Mutational analysis of a nanobody designed against a P-II family nitrogen regulator

The starting design is a 118-residue nanobody (VHH) that sits on a largely helical face of a P-II family nitrogen regulator from Actinomycetota.

Target sequence: MMKIEAVVVRDRVETVMEAVEAATGHVGVTVIEAVGHGREKGITHEYRGRVFESRFLPKALMTFVVRDELADAVIEAIADAARTGHENGDGICWMTPVSGVTHNRTGAPLEEKEPA

Starting nanobody sequence: QVQLVESGGGLVQAGGSLRLSCAASGSTDGISLIGWYRQAPGKQRDFLAVITKRGIAAYADSVKGRFTISRDNAKNTAYLQMNSLKVEDTAVYYCAAYDKERKGGRYWGQGTQVTVSS

Residues are numbered sequentially along each chain, not by an antibody scheme. Binder L33, F47, V50 and Y98 cover an alanine-rich patch that includes target A19, A22, A23 and A77, while CDR2 lies along target L70, D72, A73 and E76. Binder D61, K64 and R106 form salt bridges with target R67, E69 and E21, respectively. Every structure described here, and every gain, loss or lack of change, is a computational estimate rather than a measurement. Each mutant is built on and compared with the current lead, initially the starting design.

Mutant 1. I56V/K100P changes an isoleucine resting on target D72 and A73, and a CDR3 lysine that hydrogen-bonds to the backbone of target D80 near R83. The mutant comes out ahead in the prediction and becomes the current lead. V56 keeps the same partners, P100 meets target A81, and binder S32, Y98 and E101 gain contacts with target D80, A19 and R12, respectively. Proline may stiffen the loop and relieve repulsion from R83, although neither mutation is tested alone.

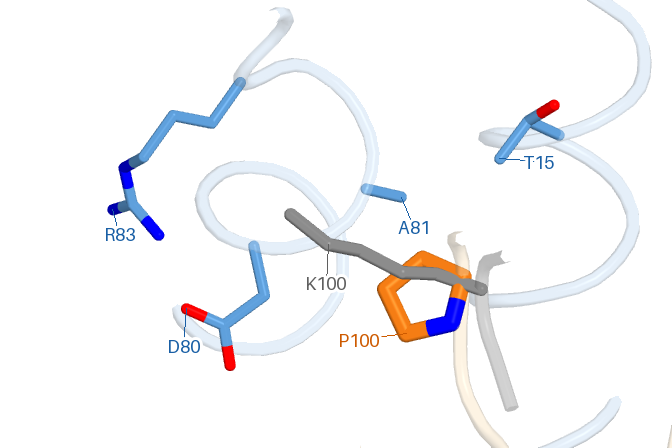
K100P beside target D80, A81 and R83, with the old side chain gray, the new one orange and target residues blue. Only one of the repeated predictions is pictured each time, with dashes for its possible hydrogen bonds; only those that persist from model to model count as bonds in the text.

Mutant 2. L33M/Y98L replaces a CDR1 leucine lying on target A22, A23 and A77, and a CDR3 tyrosine that covers target E18, A19 and A22 and hydrogen-bonds to the T15 and A19 backbone. Predicted binding is about the same, and the lead is retained. M33 trades A22 for A19, while L98 reaches only A19. The patch seems to tolerate other nonpolar side chains.

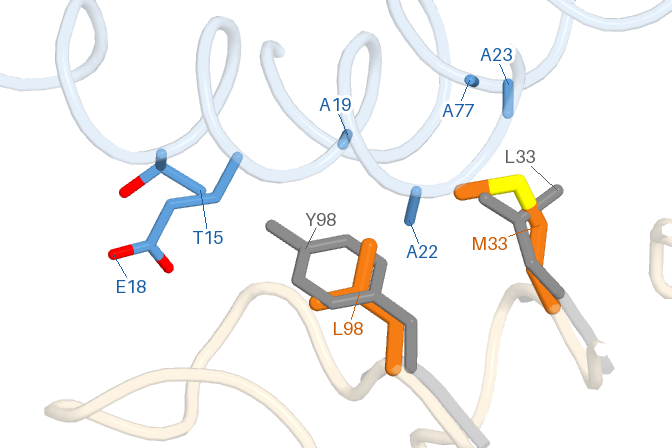
L33M/Y98L with target T15, E18, A19, A22, A23 and A77.

Mutant 3. S32R/Y98E/G105A alters the CDR1 serine against target D80, the same tyrosine, and a CDR3 glycine grazing target E18. It falls far behind in the prediction. No reliable binding arrangement emerges, so new contacts cannot be assigned. A carboxylate placed over alanines and beside E18 is one plausible cause.

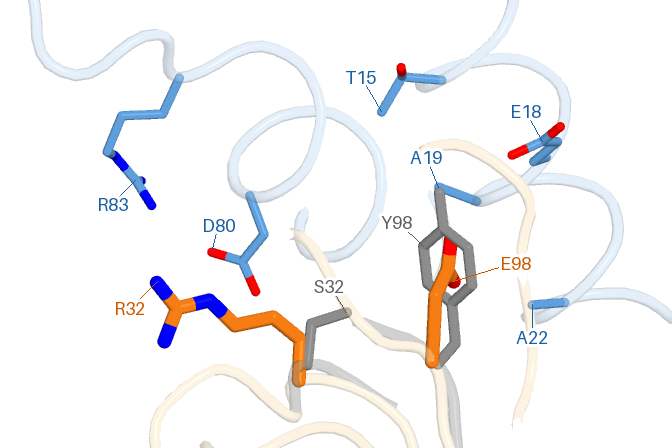
S32R/Y98E overlaid on the lead's pose, near target E18, A19, A22, D80 and R83.

Mutant 4. Y98F removes the hydroxyl through which the tyrosine bonds to the backbone of target T15 and A19. Predicted binding is stronger, making this the current lead. The ring still covers target E18, A19 and A22. The hydrogen bonds appear dispensable, perhaps because they do not repay the cost of taking the hydroxyl out of water.

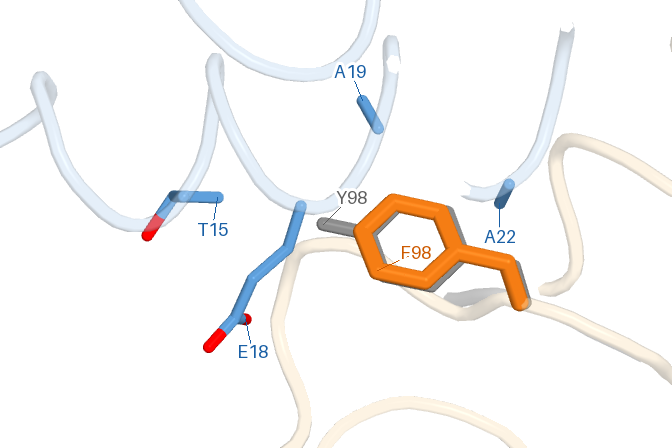
Y98F with target T15, E18, A19 and A22.

Mutant 5. G105K introduces a positive charge where glycine brushes target E18. The prediction is essentially unchanged, and the mutation is not kept. The lysine finds no stable partner and probably stays in solvent.

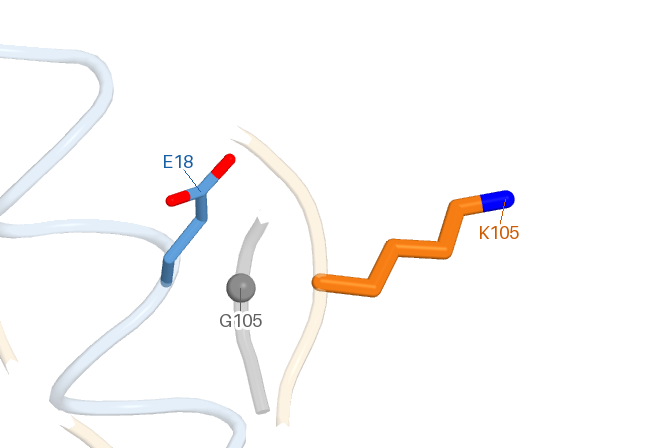
G105K near target E18.

Mutant 6. A58K/F98R replaces the CDR2 alanine touching target L70 and the ring over target E18, A19 and A22. Predicted binding is much weaker. The complex cannot be modelled with confidence. Both mutations put long, charged side chains at largely nonpolar contacts, and either could be responsible.

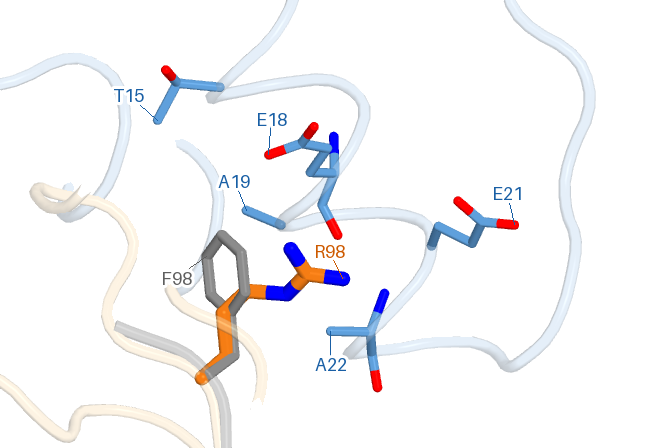
F98R overlaid on the lead's pose, near target E18, A19, E21 and A22.

Mutant 7. L33M/R54H/P100T changes the leucine on the alanine patch, a CDR2 arginine now salt-bridged to target E76 and D80, and the proline on target A81. This combination comes out far behind in the prediction. M33 again shifts toward target A19, H54 holds E76 without either salt bridge, and T100 adds a hydrogen bond to D80. Binder F98 loses target E18 and A19, and binder E101 loses its salt bridge to target R12, suggesting that CDR3 has moved.

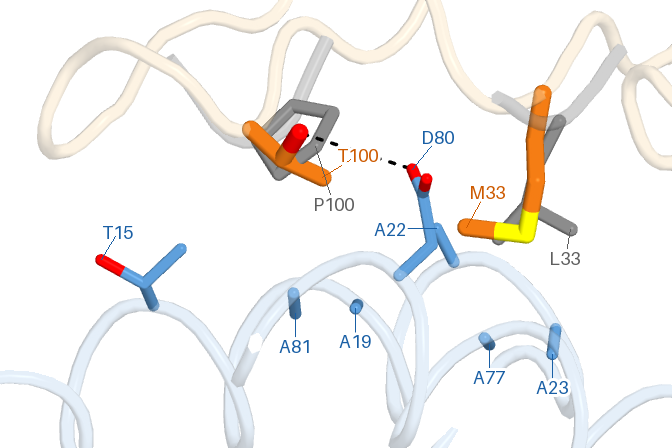
L33M/P100T with target A19, A22, A23, A77, D80 and A81.

Mutant 8. E101D shortens the CDR3 acid paired with target R12. It is level with the current lead in the prediction and is set aside. The salt bridge persists, so either chain length apparently suffices.

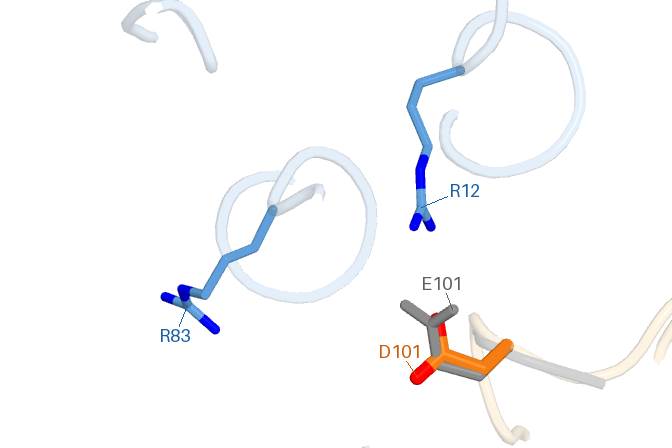
E101D with target R12 and R83.

Mutant 9. K53R exchanges a CDR2 lysine that only skims target E76. Predicted binding hardly moves, and the lead stands. R53 makes a backbone hydrogen bond to E76 and a salt bridge to target D80, while binder R54 is no longer close to target R83. These favorable-looking contacts do not explain the neutral result.

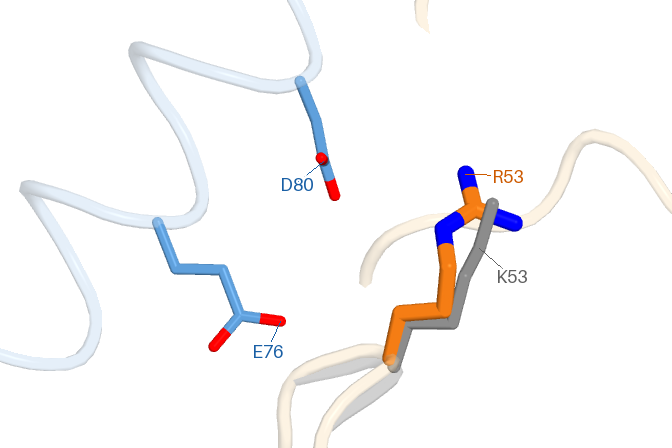
K53R with target E76 and D80.

Mutant 10. R54F/Y59W/G105L replaces the arginine paired with target E76 and D80, a CDR2 tyrosine whose backbone bonds to target R67, and the glycine near target E18. Predicted binding is weaker. F54 and W59 preserve their backbone hydrogen bonds, and L105 makes no lasting contact. Losing the arginine's salt bridges may contribute, even though binder K53 takes over D80, at the price of approaching target R83.

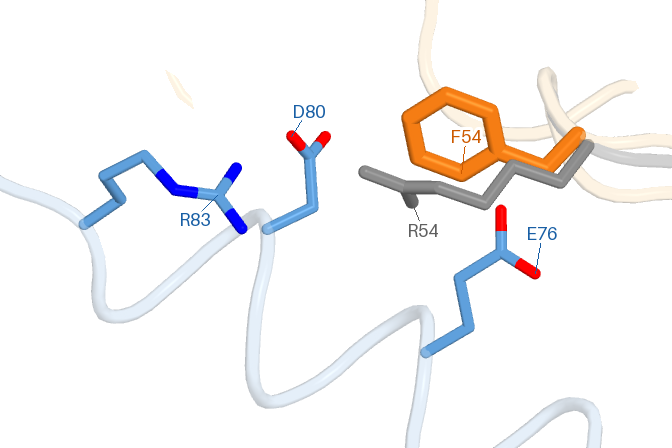
R54F with target E76, D80 and R83.

Mutant 11. V56R/Y59D/P100Q alters the valine on target D72 and A73, the tyrosine bonded to target R67, and the proline on target A81. The prediction puts it far behind. R56 gains a salt bridge to target E76 but leaves A73, D59 loses the R67 bond, and Q100 shifts to target D80. Binder E101 also releases target R12. The new contacts seem unable to offset losses in both loops.

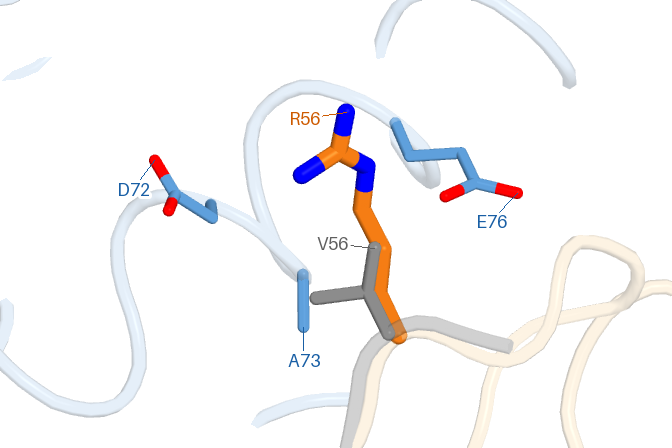
V56R with target D72, A73 and E76.

Mutant 12. S32G/P100L/G105Y changes residues that meet target D80, A81 and, faintly, E18. Much weaker predicted binding results. The nanobody has no dependable placement on the target. Extra loop flexibility at 32 and 100, or bulk at 105, could be the cause.

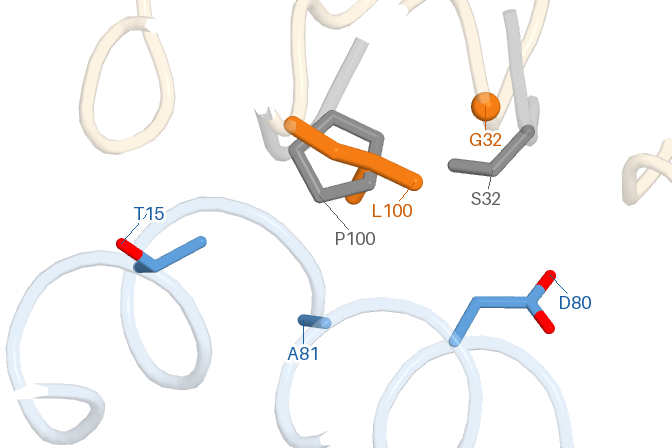
S32G/P100L with target T15, D80 and A81.

Mutant 13. T52N/Y59H/R106T replaces a CDR2 threonine that touches target A73 and hydrogen-bonds to E76, the tyrosine at target R67, and a CDR3 arginine resting on target A22. The mutant lands far behind in the prediction, with no trustworthy model of the complex. Asparagine may fit the threonine's site poorly, but the three effects cannot be separated.

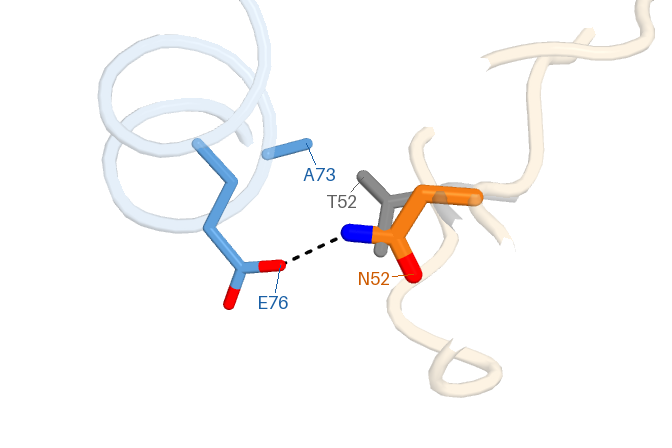
T52N with target A73 and E76.

Mutant 14. F98Y/P100K/G105S restores two starting residues, at the alanine patch and at target A81, and replaces the glycine near target E18. Predicted binding is far weaker. Y98 again bonds to the backbone of target T15, K100 pairs with target D80 but lies near R83, and S105 has no consistent partner. The result agrees with mutants 1 and 4, suggesting that extra polar bonds are a poor trade for nonpolar residues here.

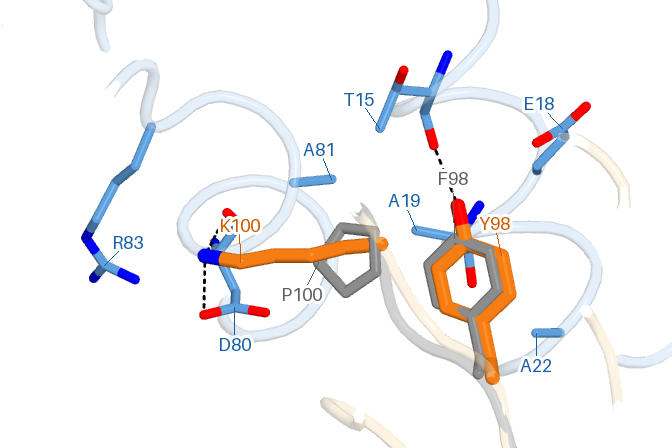
F98Y/P100K with target T15, E18, A19, A22, D80, A81 and R83.

Mutant 15. A58G/E101D/G104P changes the alanine on target L70, the acid paired with target R12, and a CDR3 glycine without a regular target contact. It comes out ahead in the prediction and becomes the current lead. G58 only grazes target E69 and L70, D101 keeps the salt bridge, P104 stays clear of the target, and binder Y37 loses a hydrogen bond to the backbone of target A22. The contacts do not account for the gain. E101D alone is neutral, so a stiffer CDR3 or more room at 58 may be involved.

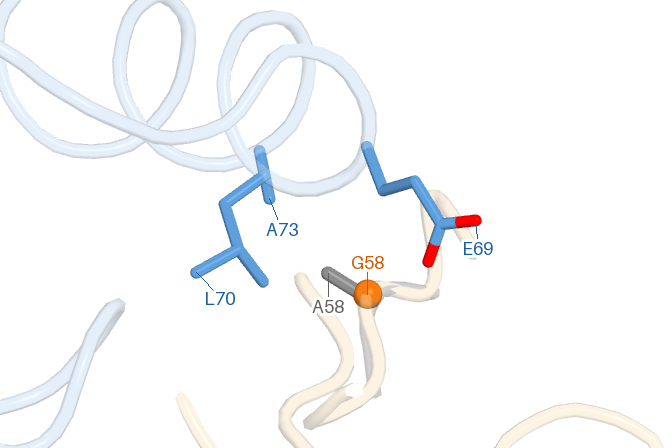
A58G with target E69, L70 and A73.

Mutant 16. A57S adds a hydroxyl to a CDR2 residue in marginal contact with target E69. Predicted binding stays much the same, and the mutation is dropped. Serine is equally peripheral, which probably explains its lack of effect.

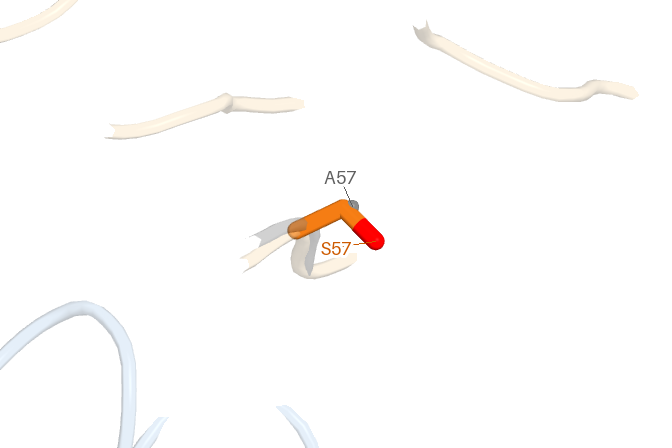
A57S, with no target residue close enough to be drawn.

Mutant 17. I34M/G105K/R106E alters a CDR1 isoleucine and a CDR3 glycine, neither now engaging the target, and the arginine on target A22. The prediction shows no clear difference, so the lead is kept. M34 remains off the interface, K105 touches target T15 and pairs with E18, and E106 loses A22. The gain and loss may cancel.

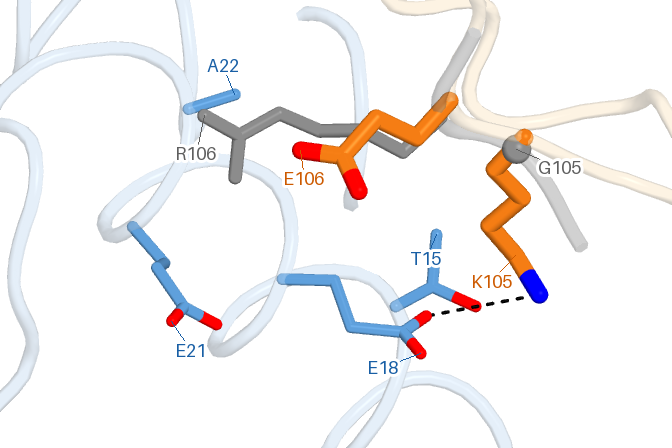
G105K/R106E with target T15, E18, E21 and A22.

The best design overall is mutant 15, which carries I56V/A58G/Y98F/K100P/E101D/G104P. Its predicted binding is far stronger than that of the starting design, and its interface is modelled with confidence.

Final nanobody sequence: QVQLVESGGGLVQAGGSLRLSCAASGSTDGISLIGWYRQAPGKQRDFLAVITKRGVAGYADSVKGRFTISRDNAKNTAYLQMNSLKVEDTAVYYCAAFDPDRKPGRYWGQGTQVTVSS

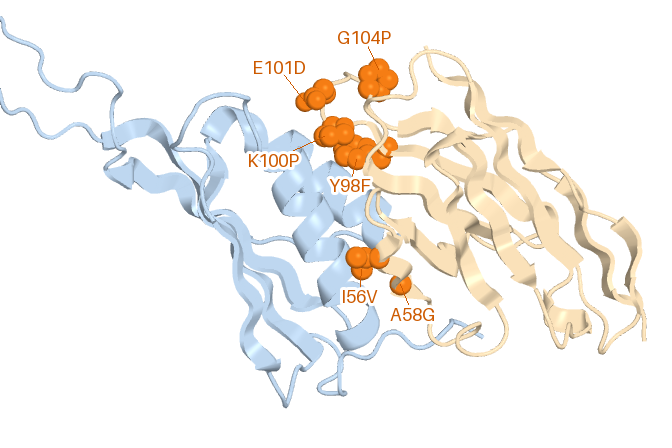
The final complex, with the target pale blue, the binder pale orange and side chains that differ from the start as orange spheres.

The predictions favor a binder that covers the target's alanine patch with nonpolar side chains, here L33, F47, V50 and F98. The best-isolated preference is phenylalanine over tyrosine at 98. Proline is favored at binder position 100, against target A81: every mutant replacing it falls far behind, although each also carries other mutations. Compact residues at binder 52, 56 and 58 suit the helix running from target E69 to E76, with G58 and P104 supported only in combination.

Around this center, the favored design pairs binder D61 with target R67, binder K64 with target E69, binder R54 with target E76, and either acid at binder 101 with target R12. The predictions argue against charge at 98 and, less directly, against long basic side chains at 56 or 58 and against replacing T52 or R54. Although the surface is rich in acids, additional salt bridges from binder 53 or 105 bring no net predicted gain in the mutants examined.